# Editing an antibody Fv against the Acidianus KEOPS complex Pcc1-like subunit

Target, the KEOPS complex Pcc1-like subunit from Acidianus: MKANIKIVADSYYAKEIVESMKIDNVDIPKGMDIKMSYTKNQIIVELSIEVTSSKSILTLRNTADEILEQITLLNNLLQKKDR

Starting heavy (HC) and light (LC) chains, each numbered sequentially: VH: QVQLQQSGPGLVKPSGTLSLTCAVSGASIINVPNLSWVRQSPGRGLEWIGGIYIKGITYYSPSLKSRVTMSVDQPKNQFSLHLTSVTAADTAVYYCARRQLSNLYWGQGTLVTVSS VL: DIQLTQSPSSLSVSVGDRVTITCRASQARSTFLAWYQQKPGKAPKLLLYAASVLKSGVPSRFSGSGSGTDFTLTISSLQPEDFATYYCQHYYYEYFFGGGTKVEIK

The two are predicted to dock like this:
């Protein structure tokens, strides 16, 4: 059984943020899959995890929260630089 | 396999400049969210010095920012630390780090001693 | 600035003991807290991030919990390779580290 989260975040810097956050040789939690993509103005992150216990749901939630906060951090840094 | 290899002198004279370089193999440093330097001393433990973020945006520890600069050499896949006007209080083991989400890689550490 | 206070600063324990280390933030924190293990002469090794998420390859005897200001690292049954110093870290714009907890053989 899988649980899923999809994040859609608006950003003028969608390409730059996704390219910087893309996972190379990723050490992701066991049973989890993370896919990142972008459109012109949107960042799209799709997370899924194989549910084997209540810890699986907490792992999914906390990983999604961390990704969203990283997106927010990078977007804020880029906005400040452009002002 | 990602590896970070540090280089730079281990002895620096007071009032001089501490300069260290971190060479990264197995992964690119272009456009990563965080390239950073951390130091560790017996009296202060682990201390973050600063980081290079996306598009070369730098953010330095408030206590050090007047003396620190960091830079990237893209062709060599390296990033560097410069800390000016050093004193004995800057004696520490210096580590570079590359972070992308939960992927965190550290250099081997370089003991830098500030001594006459 | 956020201060992270670890307690205890050191522990003298035996193999098989349950070990509990706490980290208290001076201001309410979300789950952006990591735990590191460090052995002499080596760089710190990431054990947990996001308060409770085990990094791949870390033994299941390690667990983390907490939110807000109070966070805990637990080793359910200490093994000989677990004698080390442990650090908590808050990570966002600026990084803040706890003072460390040295876990020593009794």
């Amino acid at each position: 059984m899988k649980a899923n989260i999809k994040i859609v975040a608006d950003s003028y810097y969608a390409k730059e943020i996704v390219e910087s956050m893309k996972i190379d040789n990723v050490d992701i939690p066991k049973g989890m899959d993370i896919k990142m993509s972008y459109t012109k103005n949107q960042i799209i992150v799709e997370l899924s995890i194989e549910v084997t216990s209540s810890k699986s749901i907490l792992t999914l939630r906390n990983t999604a929260d961390e990704i969203l906060e990283q997106i927010t951090l990078l977007n804020n840094l880029l906005q400040k630089k452009d002002r | 396999q990602v590896q970070l290899q540090q280089s730079g002198p281990g002895l620096v004279k007071p009032s001089g400049t501490l300069s260290l370089t971190c060479a990264v193999s197995g992964a690119s440093i272009i456009n990563v969210p965080n390239l950073s330097w951390v130091r560790q001393s017996p009296g202060r433990g682990l201390e973050w010095i600063g980081g290079i973020y996306i598009k070369g945006i730098t953010y330095y520890s408030p206590s050090l920012k007047s003396r620190v600069t960091m830079s990237v050499d893209q062709p060599k896949n390296q990033f560097s630390l410069h800390l000016t006007s050093v004193t004995a209080a800057d004696t520490a083991v210096y580590y570079c780090a590359r972070r992308q989400l939960s992927n965190l890689y550290w250099g081997q550490g370089t003991l830098v001693t500030v001594s006459s | 600035d956020i201060q992270l206070t670890q307690s205890p600063s050191s522990l003298s324990v035996s193999v098989g003991d349950r070990v509990t280390i706490t980290c208290r933030a001076s201001q309410a924190r979300s789950t952006f807290l990591a735990w590191y293990q460090q052995k002499p002469g080596k760089a710190p090794k990431l054990l947990l991030y996001a308060a409770s998420v085990l990094k791949s390859g870390v033994p299941s005897r390690f667990s983390g919990s907490g939110s807000g200001t109070d966070f805990t690292l637990t080793i359910s049954s200490l093994q000989p390779e677990d004698f080390a110093t442990y650090y908590c870290q808050h990570y966002y714009y600026e990084y803040f580290f706890g003072g460390g907890t040295k876990v020593e053989i009794k």

Every structure and outcome here is a computer prediction, and none comes from an experiment.

## Mutant 1: LC tyrosine 49 to isoleucine and serine 56 to leucine

Predicted affinity is essentially unchanged, so the starting design stays. LC Ile49, in the framework, meets target Glu66 as the tyrosine did. In CDR-L2, LC Leu56 trades a glancing contact with target Asp27 for nonpolar contact with Pro29. Lost contacts at LC Phe32 and Ala50 may offset that gain.

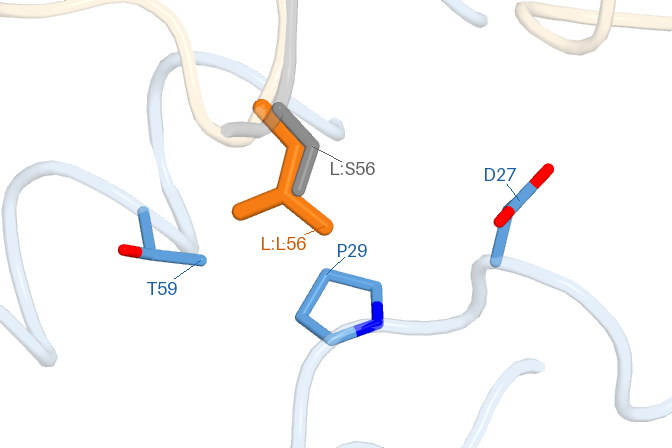
LC serine 56 to leucine near target Asp27 and Pro29, with the old binder laid onto the new pose (old side chain gray, new orange, target blue). Here and below, any dashes link polar atoms that lie close in one sampled model; the description keeps to bonds found in a majority of the models.

## Mutant 2: HC glutamine 100 to histidine; LC phenylalanine 32 to serine

The pair is predicted to be harmless, but is not kept. In CDR-H3, HC Gln100 hydrogen-bonds to the target backbone at Ser20 and Lys22, while histidine bonds to the Met21 backbone and Asp24. In CDR-L1, LC Ser32 replaces a ring lying against target Glu66 and Glu69 with hydrogen bonds to both, a natural role for a hydroxyl among acids.

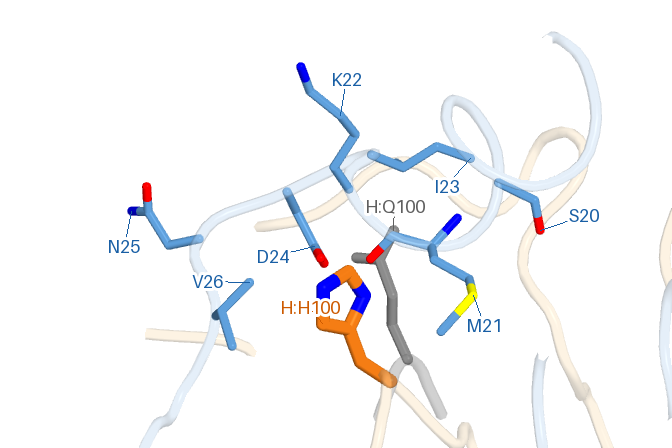
HC glutamine 100 to histidine beside target residues Ser20 through Val26.

## Mutant 3: HC serine 28 to proline, tyrosine 53 to asparagine and isoleucine 57 to valine; LC tyrosine 49 to alanine

This mutant scores far below the best design so far, and its placement on the target is uncertain. In the starting design, HC Tyr53 and Ile57 of CDR-H2 together cover target Leu73, Leu77 and Leu78. Smaller side chains may leave these leucines exposed, though the other edits could also be responsible.

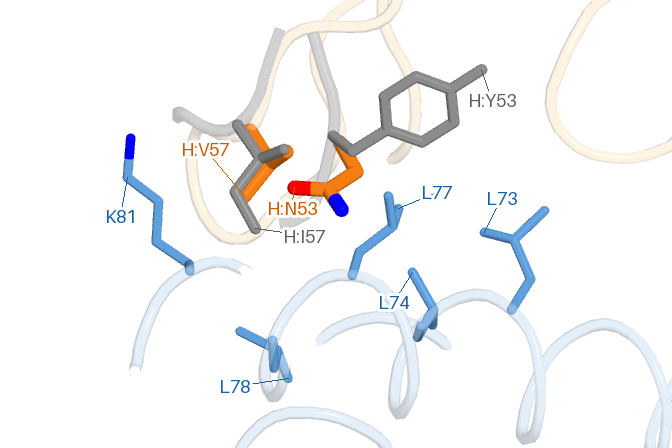
HC isoleucine 57 to valine and tyrosine 53 to asparagine, laid onto the earlier pose near target Leu73, Leu77 and Leu78.

## Mutant 4: HC isoleucine 54 to threonine; LC phenylalanine 32 to tyrosine, lysine 55 to arginine and tyrosine 92 to phenylalanine

The calculation disfavors this set and yields no reliable binding arrangement. HC Ile54, in CDR-H2, normally sits against target Glu16, Ser20, Leu74 and Leu78. Threonine brings a hydroxyl to that partly greasy site, a plausible cost that cannot be separated from the conservative LC edits.

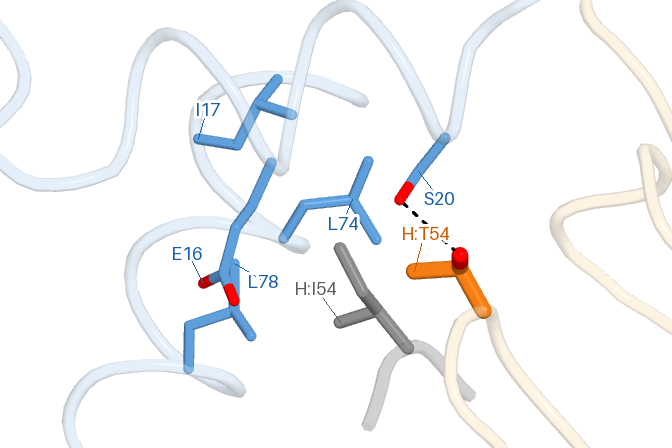
HC isoleucine 54 to threonine near target Ser20, Leu74 and Leu78.

## Mutant 5: HC isoleucine 57 to glutamine; LC valine 53 to alanine

Predicted affinity is lower. HC Gln57 hydrogen-bonds to the backbone of target Leu77 but gives up the isoleucine's contacts with Leu78 and Lys81. In CDR-L2, LC Ala53 touches target Asn62 instead of Thr59, and neighboring LC Ser52 loses its bond to Asn62. The new polar contacts apparently do not repay these losses.

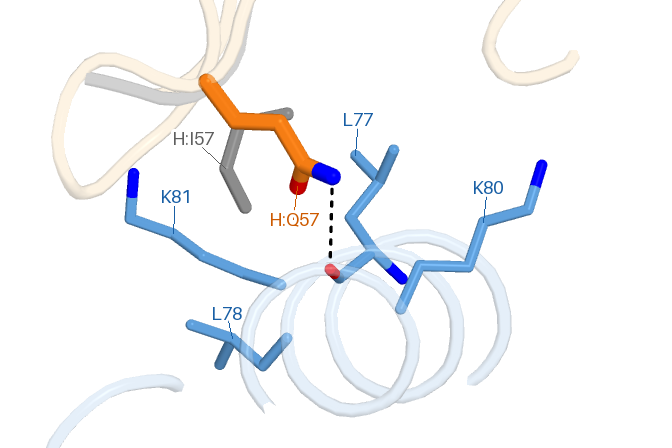
HC isoleucine 57 to glutamine beside target Leu77, Leu78 and Lys81.

## Mutant 6: HC isoleucine 57 to phenylalanine; LC lysine 55 to tyrosine

These edits are computed to be unfavorable. HC Phe57 keeps target Leu77 but loses Leu78 and Lys81, so a larger hydrophobic group need not cover more surface. In CDR-L2, LC Tyr55 replaces the lysine's salt bridge to target Asp27 with an uncharged hydrogen bond. Either change could explain the drop.

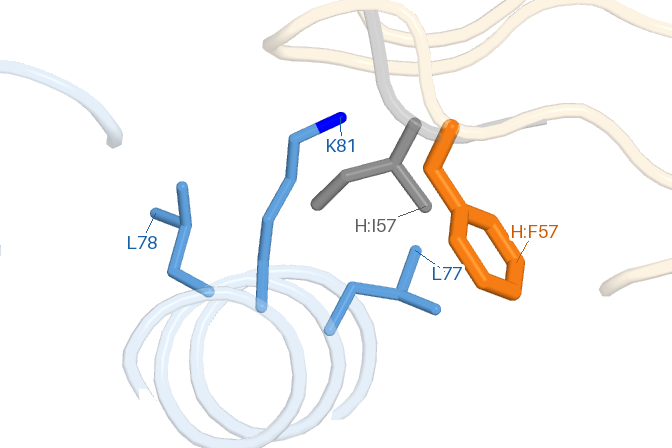
HC isoleucine 57 to phenylalanine beside target Leu77, Leu78 and Lys81.

## Mutant 7: HC alanine 27 to leucine, proline 33 to aspartate and isoleucine 57 to threonine; LC valine 53 to leucine

The combination is predicted to be harmful. In CDR-H1, HC Asp33 retains the proline's contacts with target Ser20 and Leu74 and adds hydrogen bonds to Ser20 and Gln70, but placing a charge beside a leucine may be costly. HC Thr57 only grazes target Leu77 and Lys81, again thinning the cover on that helix. HC Leu27 finds no lasting partner, and LC Leu53 still meets target Thr59.

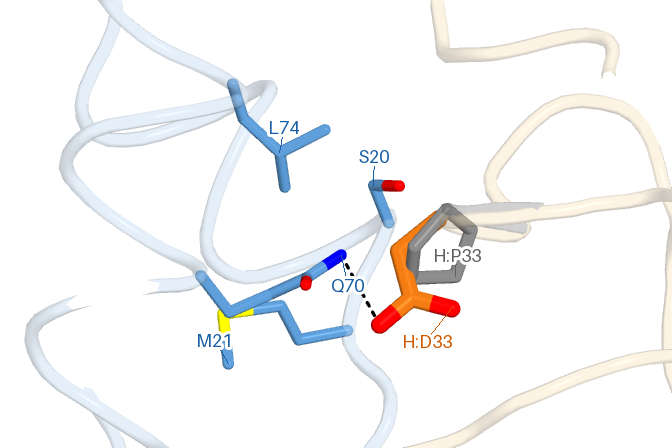
HC proline 33 to aspartate among target Ser20, Gln70 and Leu74.

## Mutant 8: HC lysine 55 to tyrosine; LC tyrosine 93 to isoleucine

The calculation has no clear preference, and the starting design remains. In CDR-H2, HC Tyr55 extends the lysine's contact with target Leu78 to Glu16 and Lys81. In CDR-L3, LC Ile93 keeps target Leu73 but lets go of Leu77, while HC Ile54 loses Glu16. Gains and losses may simply cancel.

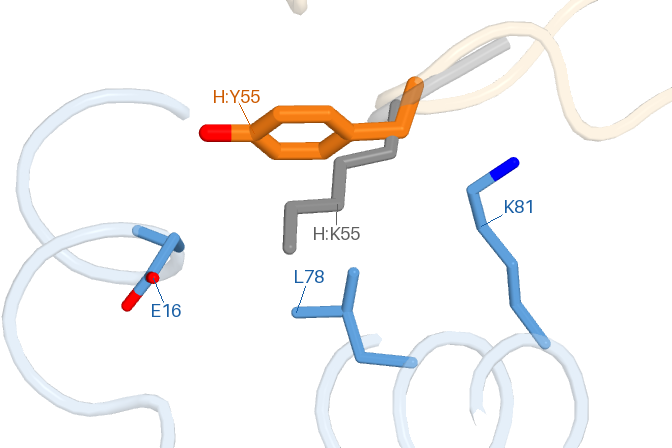
HC lysine 55 to tyrosine near target Glu16, Leu78 and Lys81.

## Mutant 9: HC asparagine 31 to leucine, isoleucine 54 to leucine and leucine 101 to serine; LC tyrosine 49 to tryptophan

This mutant scores below the best design so far, with no dependable model of the complex. Serine removes the hydrophobic CDR-H3 side chain that rests on target Met21 and Ile23. HC Leu54 stays nonpolar but branches differently from isoleucine, which could matter in a snug site. No single cause can be identified.

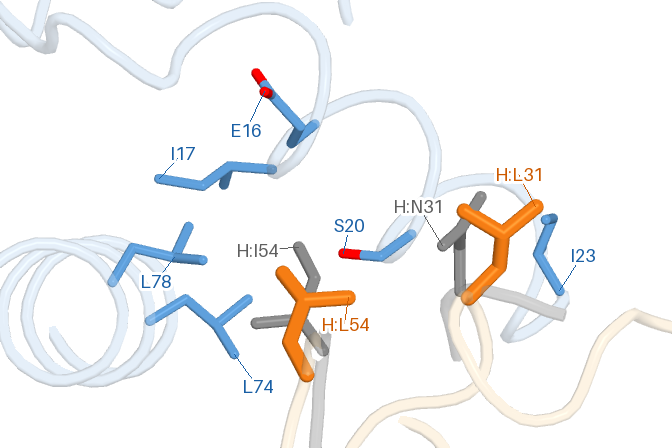
HC isoleucine 54 to leucine and asparagine 31 to leucine near target Ser20, Ile23, Leu74 and Leu78.

## Mutant 10: HC proline 33 to isoleucine; LC threonine 31 to valine

Predicted affinity is higher, and both edits are carried forward. HC Ile33 leaves the proline's partners, target Ser20 and Leu74, for Met21, whose nonpolar side chain suits it. In CDR-L1, LC Val31 settles against target Asn62 and Asp65, where threonine only brushed Asn62. Closer packing at either site may account for the gain.

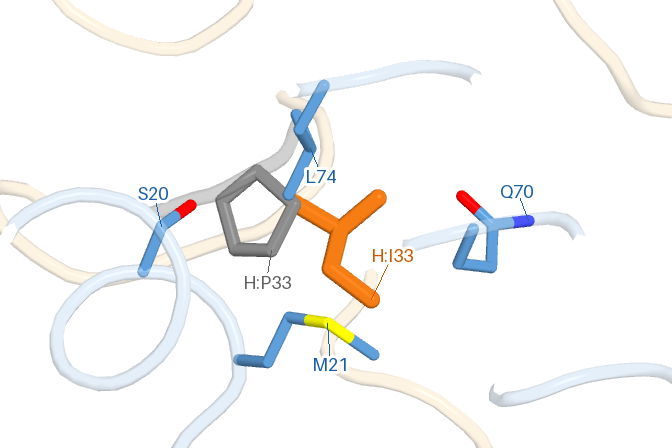
HC proline 33 to isoleucine near target Ser20, Met21 and Leu74.

## Mutant 11: HC arginine 98 to isoleucine; LC tyrosine 92 to phenylalanine

The result is level with the best design so far, so neither edit is adopted. HC Ile98 abandons a CDR-H3 salt bridge to target Asp24. In CDR-L3, LC Phe92 keeps target Leu73 but lacks the hydroxyl that can bond to the Glu69 backbone. These polar links may be dispensable, or new backbone bonds from CDR-H1 to target Ser20 may compensate.

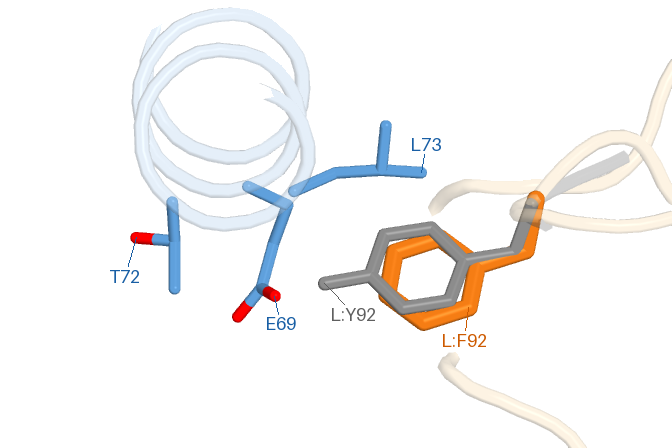
LC tyrosine 92 to phenylalanine beside target Glu69 and Leu73.

## Mutant 12: HC isoleucine 54 to lysine and tyrosine 105 to arginine

This pair is computed to be strongly unfavorable, and the binder's position becomes uncertain. Lysine puts a charge where HC Ile54 meets target Leu74 and Leu78. That is the likelier problem, since HC Tyr105 in CDR-H3 only skims target Val26 and Asp27.

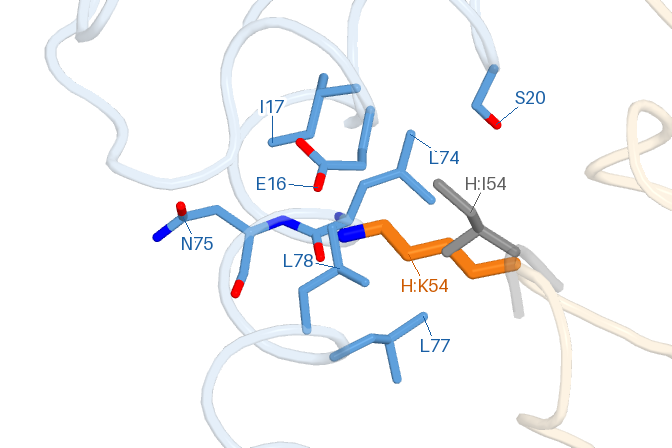
HC isoleucine 54 to lysine, laid onto the earlier pose near target Ser20, Leu74 and Leu78.

## Mutant 13: LC valine 53 to isoleucine and tyrosine 93 to glutamate

Predicted affinity holds steady, and mutant 10 remains the best design so far. The longer LC Ile53 adds target Asn62 and Thr63 to its contacts with Pro29 and Thr59. LC Glu93 keeps target Leu73 but loses Leu77 and a hydrogen bond to Asn76, perhaps balancing the added packing.

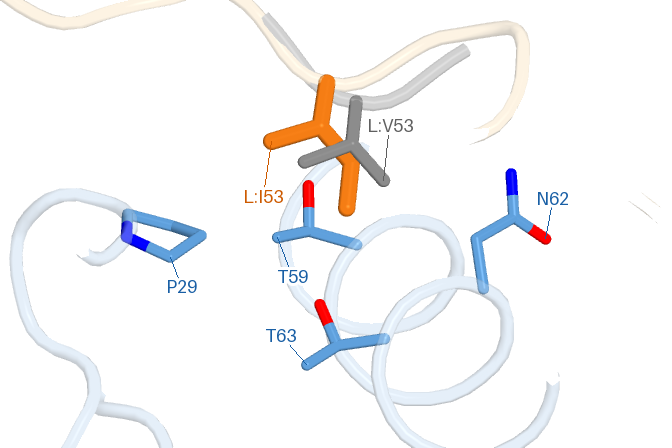
LC valine 53 to isoleucine among target Pro29, Thr59, Asn62 and Thr63.

## Mutant 14: HC valine 32 to asparagine and isoleucine 54 to tyrosine; LC phenylalanine 32 to tyrosine and serine 56 to aspartate

The calculation strongly disfavors this mutant and cannot place it with confidence. A tyrosine ring may be too bulky for the site that HC Ile54 fills, and LC Asp56 could be repelled by target Asp27. LC Tyr32, at a position facing target Glu66 and Glu69, also appeared in the disfavored mutant 4, so it is another suspect.

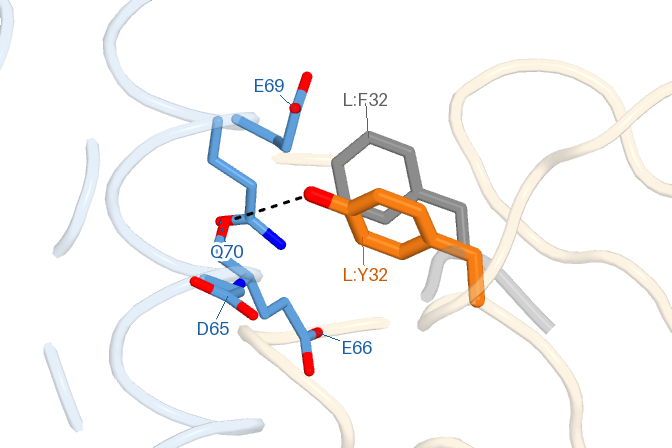
LC phenylalanine 32 to tyrosine near target Asp65, Glu66 and Glu69.

## Mutant 15: HC lysine 55 to arginine; LC phenylalanine 32 to serine, valine 53 to isoleucine and tyrosine 93 to leucine

The set is predicted to be helpful, and all four edits are kept. HC Arg55 still touches target Leu78, and its broad charged tip forms salt bridges with Glu16 and Asp82 that lysine did not. LC Ser32 and nearby Ser30 hydrogen-bond to target Glu69. LC Ile53 preserves the valine's contacts, while LC Leu93 holds only target Leu73. LC Ser32 and Ile53 each appeared in a neutral mutant, which makes the arginine a plausible, though unproven, contributor.

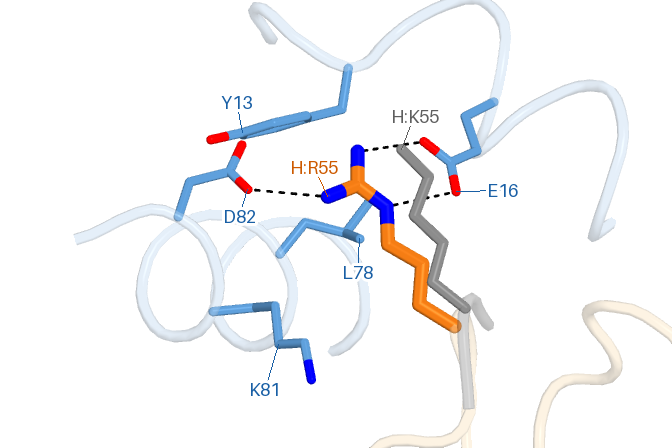
HC lysine 55 to arginine near target Glu16, Leu78 and Asp82.

## Mutant 16: LC alanine 51 to valine and tyrosine 92 to glycine

This mutant scores above the best design so far and replaces it. LC Gly92 gives up the ring's contact with target Glu69 and nearly all contact with Leu73. LC Val51, in CDR-L2, stays as marginal to target Asn62 as the alanine was. These contacts do not explain the gain. Removing the ring may let neighbors settle, since HC Tyr53 regains target Leu73 and LC Val31 shifts from Asn62 to Asp65 and Glu66.

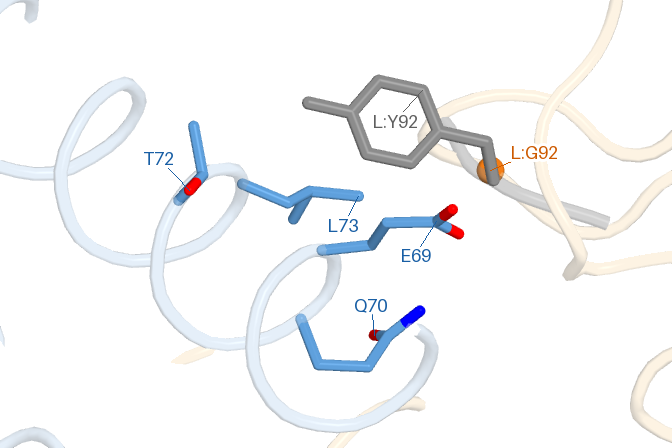
LC tyrosine 92 to glycine beside target Glu69 and Leu73.

## The final design

Mutant 16, which also carries the edits of mutants 10 and 15, is the overall best. It scores far above the starting design, and its interface is predicted with confidence.

Final sequences: VH: QVQLQQSGPGLVKPSGTLSLTCAVSGASIINVINLSWVRQSPGRGLEWIGGIYIRGITYYSPSLKSRVTMSVDQPKNQFSLHLTSVTAADTAVYYCARRQLSNLYWGQGTLVTVSS VL: DIQLTQSPSSLSVSVGDRVTITCRASQARSVSLAWYQQKPGKAPKLLLYAVSILKSGVPSRFSGSGSGTDFTLTISSLQPEDFATYYCQHYGLEYFFGGGTKVEIK

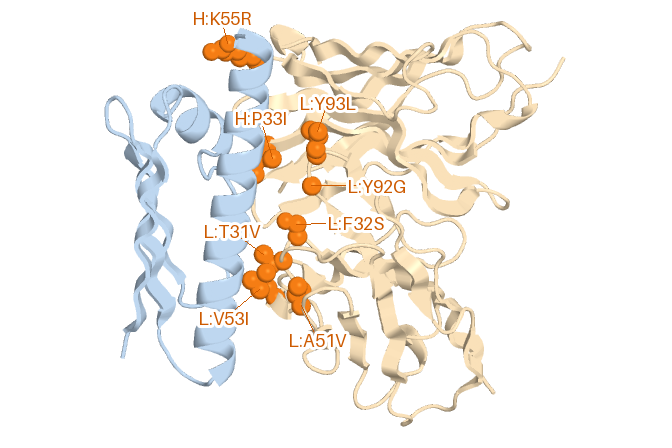
The whole final complex, with the target pale blue, the binder pale orange and side chains that differ from the start as orange spheres.

## What this target wants from a binder

The predictions favor nonpolar cover for the target's helical Leu73, Leu74, Leu77 and Leu78, supplied by HC Tyr53, Ile54 and Ile57 and LC Leu93. Target Met21 and Ile23 likewise take aliphatic partners, HC Ile33 and Leu101.

Around these patches, the favored design answers the target's acids with positive charges and hydrogen-bond donors. HC Arg55 pairs with Glu16 and Asp82, HC Arg99 with Glu66, and LC Lys55 with Asp27, while LC Ser30 and Ser32 bond to Glu69. HC Gln100 and Ser102 bond to the target backbone at Met21, Lys22 and Asp27. Compact side chains are favored at LC 31, 32 and 92.

The calculations argue most consistently against replacing HC Ile54 or Ile57. Every mutant that did so is disfavored, whether the substitute is polar or nonpolar, although each also carried other edits.